# Sequence edits in a minibinder for an Actinosynnema peptidase M41 domain

The starting design was a 72-residue minibinder modelled against a peptidase M41 domain-containing protein from Actinosynnema.

Target sequence: MDTPRLALTGTAHHEAGHAVIALALGGTVRAIRLTRVGGDWRGDIGLRFPDDPQVVPDLVVAMLAGAHAERHWHELHRPRRAHYPYDIDAGTAWDRDQAHELLAALPRHQRPAHHELDARAARLVVAHWARVEHLAARLIQHKQPSA

Starting binder: ELEEDFVEDSDDGSTYKAILVYFDDDDDDDVDGIVIFFDKDGNIVGSQEVEDPDTAAVRDPDGNLVIFARRR

The binder's first strand paired with a target strand, joining target Ile32, Leu34 and Arg36 through backbone hydrogen bonds. Binder Phe23 sat among target Leu34, Leu139, His142 and Lys143, while the following strands and loops covered the helical face bearing target Arg131, Leu135 and Arg138.

All structures and effects on binding were computed, and none was tested experimentally. Each variant was made from the reference, the best design so far, and replaced it only if predicted to be better. Residues below belong to the binder unless assigned to the target.

## 1. Positions 32 and 43

With tyrosine in place of Asp32 and glutamine in place of Asn43, the predicted association deteriorated. The new side chains only grazed target His142 and Arg131, where the old ones had made hydrogen bonds. Either loss could have contributed.

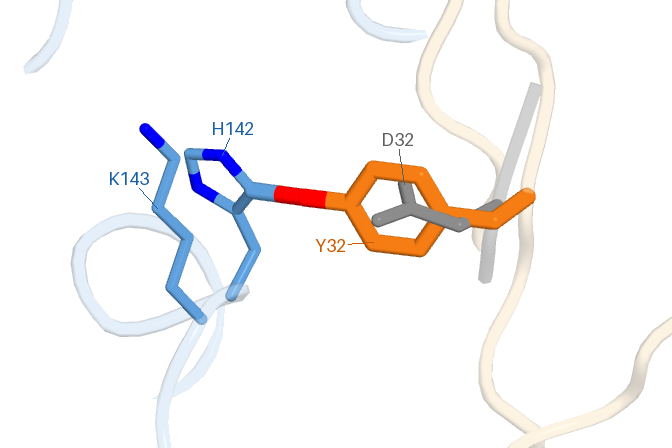
Tyrosine (orange) in place of Asp32 (gray), with target His142 and Lys143 (blue). These views use one predicted model apiece and draw its polar contacts as dashes; some don't hold up in repeat predictions, and the text doesn't count them.

## 2. Position 23

Next to the reference, the variant with arginine in place of Phe23 was predicted to bind far worse. Arginine stayed against target His142 and Lys143 and reached target Trp41, but left target Leu34 and Leu139. A charged group probably suited this partly hydrophobic pocket poorly.

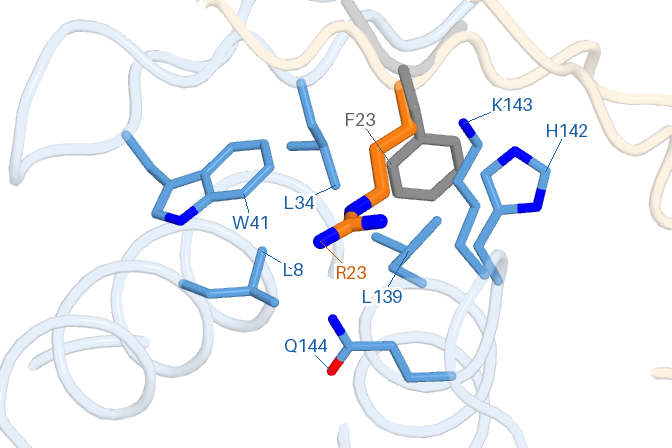
Arginine in place of Phe23, with target Leu34, Trp41, Leu139, His142 and Lys143.

## 3. Positions 23, 38 and 41

Glutamate in place of Phe23, with tyrosines in place of Phe38 and Asp41, greatly hurt predicted binding. The binder could not be placed reliably, so its contacts were uninterpretable. Charge in the Phe23 pocket was a plausible but unisolated cause.

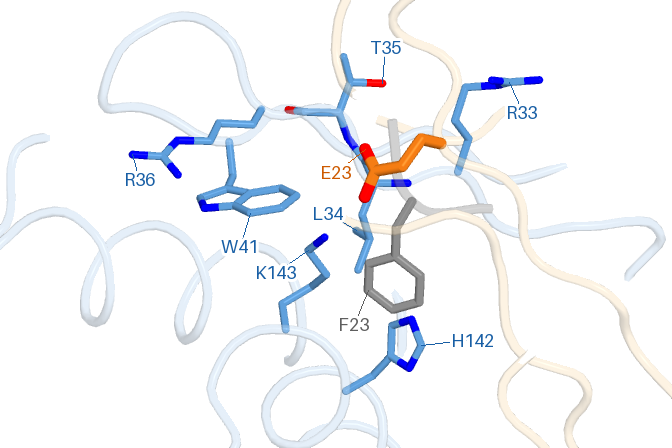
Glutamate in place of Phe23, overlaid on the reference pose, with target Leu34, His142 and Lys143.

## 4. Position 7

Relative to the reference, proline in place of Val7 left the modelled interaction about as strong. This helical position had no stable target contact, and proline only brushed target Ala31 and Arg30. New contacts from Leu2 and Phe6 may have offset the lost salt bridge between Asp24 and target Arg33.

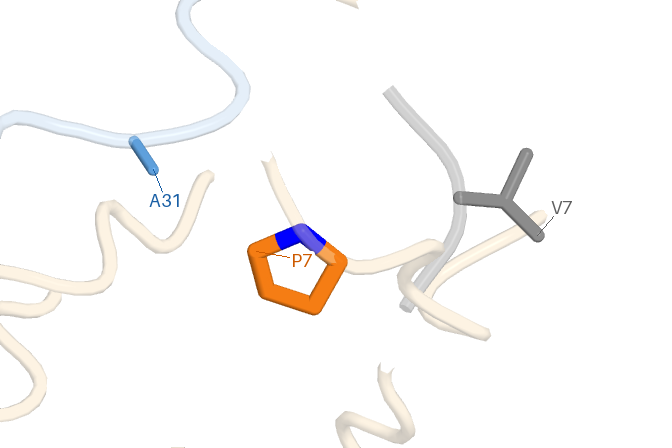
Proline in place of Val7 near target Ala31, with the reference overlaid on the new pose.

## 5. Positions 17, 26 and 49

With asparagine in place of Lys17, glutamate in place of Asp26 and aspartate in place of Glu49, the predicted association improved. All three edits were carried forward. Asn17 settled against target Leu23, which lysine had only skimmed. Glu26 kept the backbone bond to target Arg36, and Asp49 kept the salt bridge to target Arg138 while leaving target His142. No single edit could be credited.

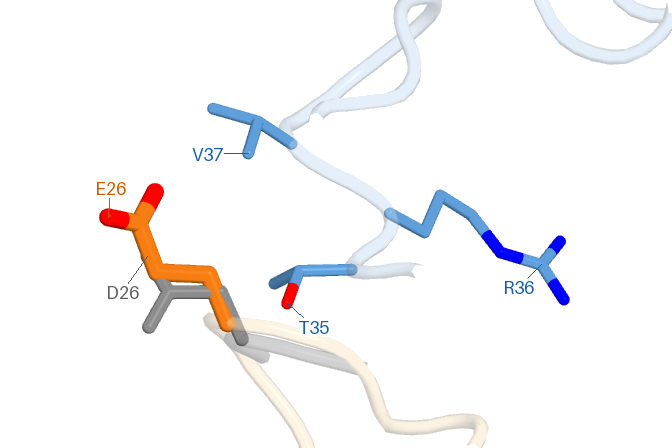
Glutamate in place of Asp26, with target Thr35, Arg36 and Val37.

## 6. Positions 26, 32 and 38

Next to the reference, the variant with tyrosines in place of Glu26 and Phe38 and lysine in place of Asp32 was predicted to bind far worse. Lys32 lost aspartate's hydrogen bond to target His142 and salt bridge to target Lys143, making charge reversal a likely contributor. Tyr26 also left target Val37, whereas Tyr38 remained against target Leu23 and Leu135.

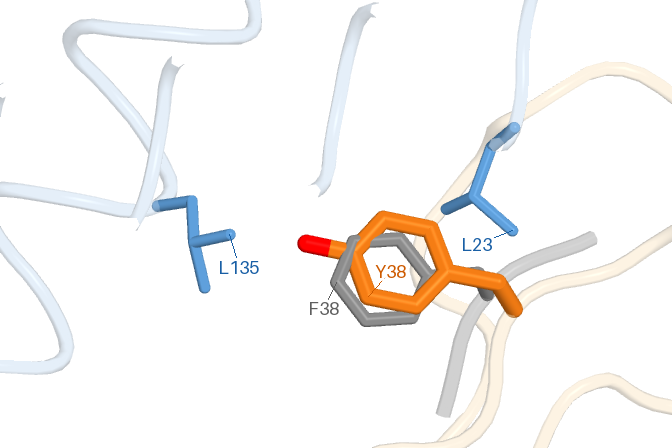
Tyrosine in place of Phe38, with target Leu23 and Leu135.

## 7. Positions 20, 43 and 49

Glutamate in place of Leu20, with tyrosines in place of Asn43 and Asp49, severely hurt predicted binding. Glu20 kept the backbone bond to target Ile32, and Tyr43 still hydrogen-bonded to target Arg131. Tyr49 rested on target His142 but gave up the salt bridge to target Arg138, which may explain part of the decline.

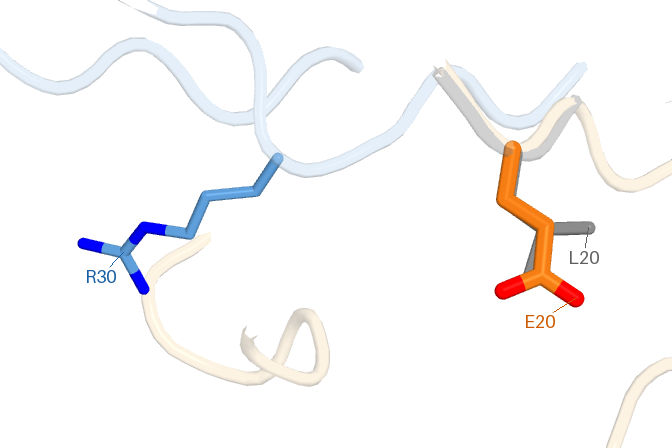
Glutamate in place of Leu20, with target Arg30.

## 8. Position 2

Relative to the reference, methionine in place of Leu2 made the predicted interaction neither clearly stronger nor weaker. Methionine lay against target Ile45, which leucine had touched lightly. Exchanging hydrophobic side chains outside the main site apparently mattered little.

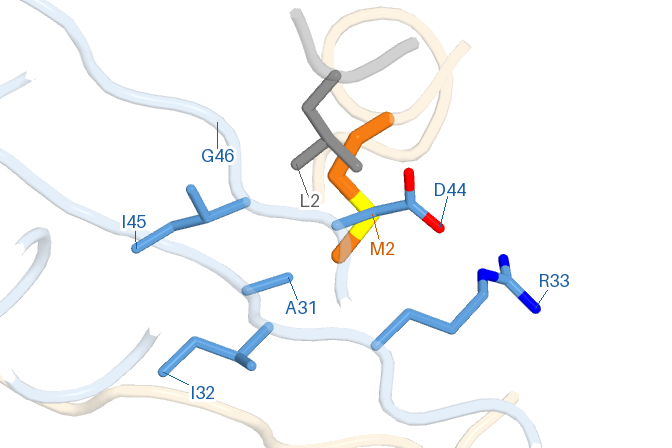
Methionine in place of Leu2, with target Asp44, Ile45 and Gly46.

## 9. Positions 4 and 44

With lysine in place of Glu4 and threonine in place of Ile44, the modelled association deteriorated. Lys4 scarcely reached target Arg30. Thr44 retained target His134 but lost target Leu135, suggesting that a smaller, more polar residue covered this hydrophobic patch less well, although the edits were not separated.

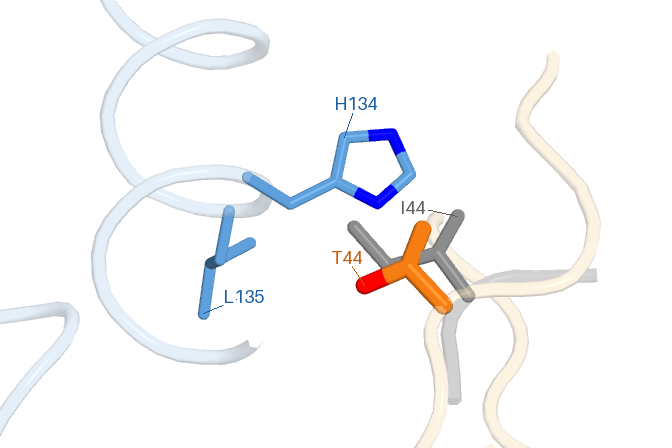
Threonine in place of Ile44, with target His134 and Leu135.

## 10. Position 44

Next to the reference, the variant with lysine in place of Ile44 was predicted to bind far worse. The binder adopted a different pose, with Lys44 meeting target Trp94, Gln98 and Glu101. Even a new salt bridge there did not compensate, consistent with the original site favoring a hydrophobic residue.

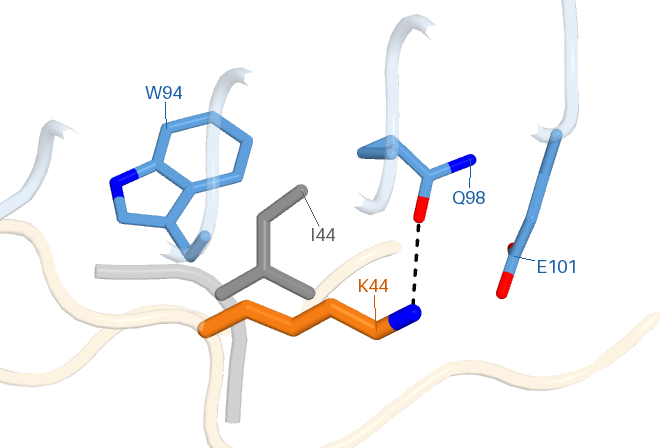
Lysine in place of Ile44 near target Trp94, Gln98 and Glu101, with the reference overlaid on the new pose.

## 11. Positions 1 and 23

Isoleucine in place of Glu1, with glutamine in place of Phe23, greatly hurt predicted binding. Ile1 removed a negative charge near target Glu15, Asp44 and Asp95. Gln23 hydrogen-bonded to the backbone of target Leu139 but lost the ring's nonpolar contact with that residue, probably outweighing any relief of repulsion.

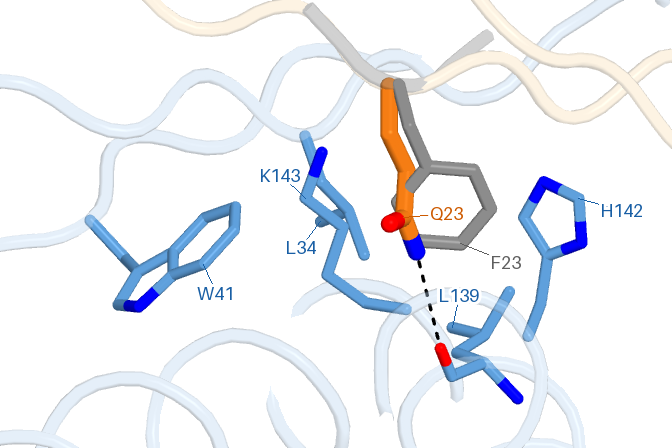
Glutamine in place of Phe23, with target Leu34, Leu139, His142 and Lys143.

## 12. Positions 1, 23 and 26

Relative to the reference, glutamine in place of Glu1, leucine in place of Phe23 and tryptophan in place of Glu26 made the predicted interaction far weaker. Gln1 and Trp26 added contacts, but the leucine fell short of target Leu139, and Asp32 lost its hydrogen bond to target His142. Hydrophobicity alone may therefore have been insufficient at position 23.

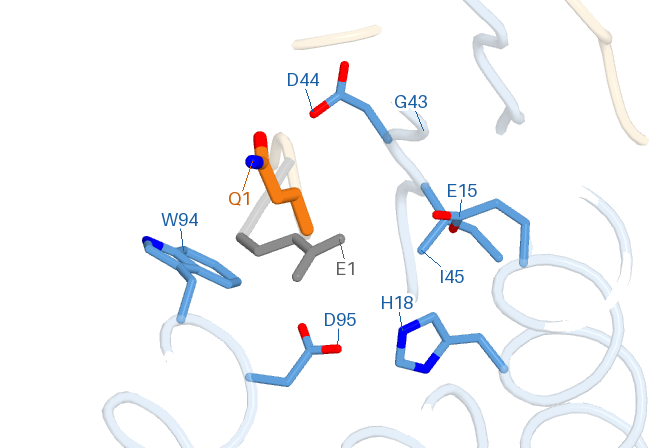
Glutamine in place of Glu1, with target Asp44, Ile45 and Trp94.

## 13. Positions 2, 23 and 34

With glutamate in place of Leu2, asparagine in place of Phe23 and alanine in place of Ile34, the predicted association deteriorated sharply. No dependable pose emerged. Removing both the pocket-filling ring and the isoleucine beside target Arg138 plausibly left too little nonpolar contact.

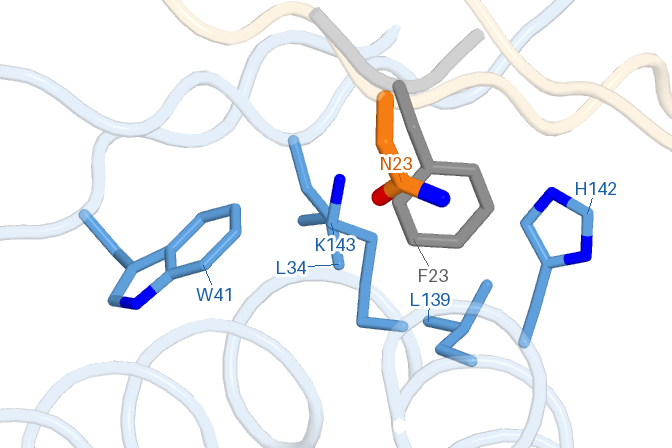
Asparagine in place of Phe23, with target Leu34, Leu139, His142 and Lys143.

## 14. Position 46

Next to the reference, the variant with aspartate in place of Gly46 was predicted to bind better, and it became the reference. Neither residue at this third-strand position held a stable target contact. Ile34 gained contact with target His142, but the contacts did not clearly explain the improvement.

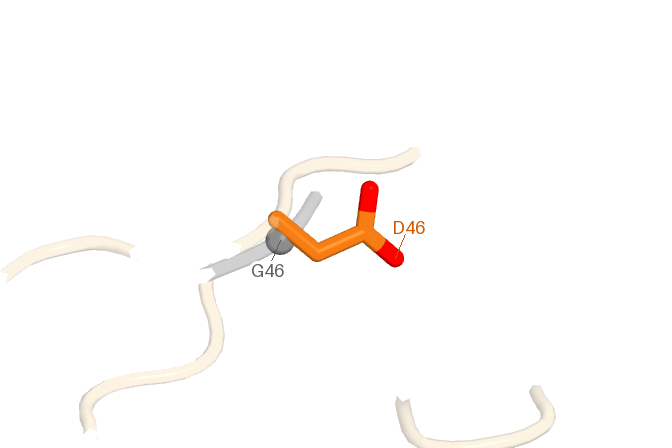
Aspartate in place of Gly46, with no target residue near enough to show.

## 15. Positions 69 and 72

Proline in place of Ala69, with serine in place of Arg72, helped predicted binding, and both edits were retained. Pro69 stayed off the target, and Ser72 only grazed target Arg48. However, Arg70 no longer lay near target Arg33, which gained a salt bridge with Asp24. The terminal loop may thus have acted indirectly by easing repulsion.

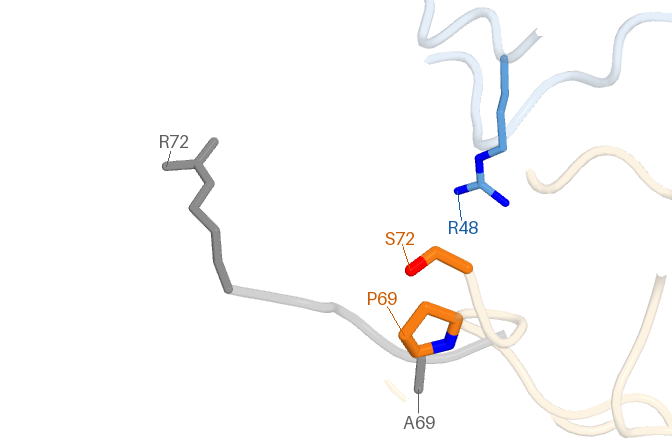
Proline in place of Ala69 and serine in place of Arg72, with target Arg48 and the earlier binder overlaid on the new pose.

## 16. Positions 22, 33 and 72

Relative to the reference, phenylalanine in place of Tyr22, alanine in place of Gly33 and arginine in place of Ser72 made the predicted interaction far weaker. Phe22 preserved tyrosine's contacts, and the other edits removed only glancing ones with target His142 and Arg48. The contacts did not account for so large a loss.

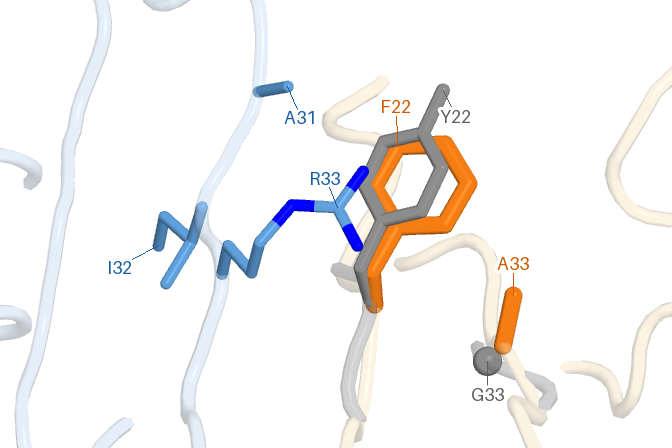
Phenylalanine in place of Tyr22 and alanine in place of Gly33, with target Ala31, Ile32 and Arg33.

## Final design and target preferences

Variant 15 was the best overall and was predicted to bind far better than the start. It carried Asn17, Glu26, Asp46, Asp49, Pro69 and Ser72.

Final binder: ELEEDFVEDSDDGSTYNAILVYFDDEDDDDVDGIVIFFDKDGNIVDSQDVEDPDTAAVRDPDGNLVIFPRRS

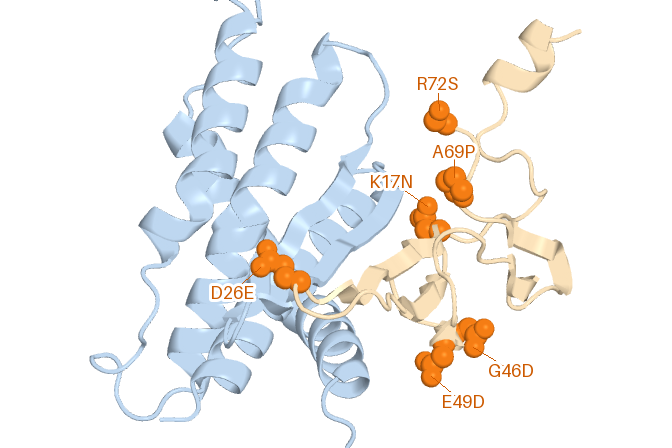
The final complex, with the target pale blue, the binder pale orange and side chains differing from the start as orange spheres.

The predictions favored a binder whose residues 20 to 26 paired with the target strand, with phenylalanine at 23 between target Leu34 and Leu139. Hydrophobic Phe38 and Ile44 covered target Leu135. Around this core, the favored design placed acids at 24, 25, 26 and 49 against target arginines, with Asp32 and Asn43 hydrogen-bonding to target His142 and Arg131, respectively.

The predictions argued most directly against positive charge at 23 or 44, and every variant lacking Phe23 fared far worse. Combined edits also suggested avoiding a small polar residue at 44, loss of the acids at 32 and 49, and positive charge near target Arg33.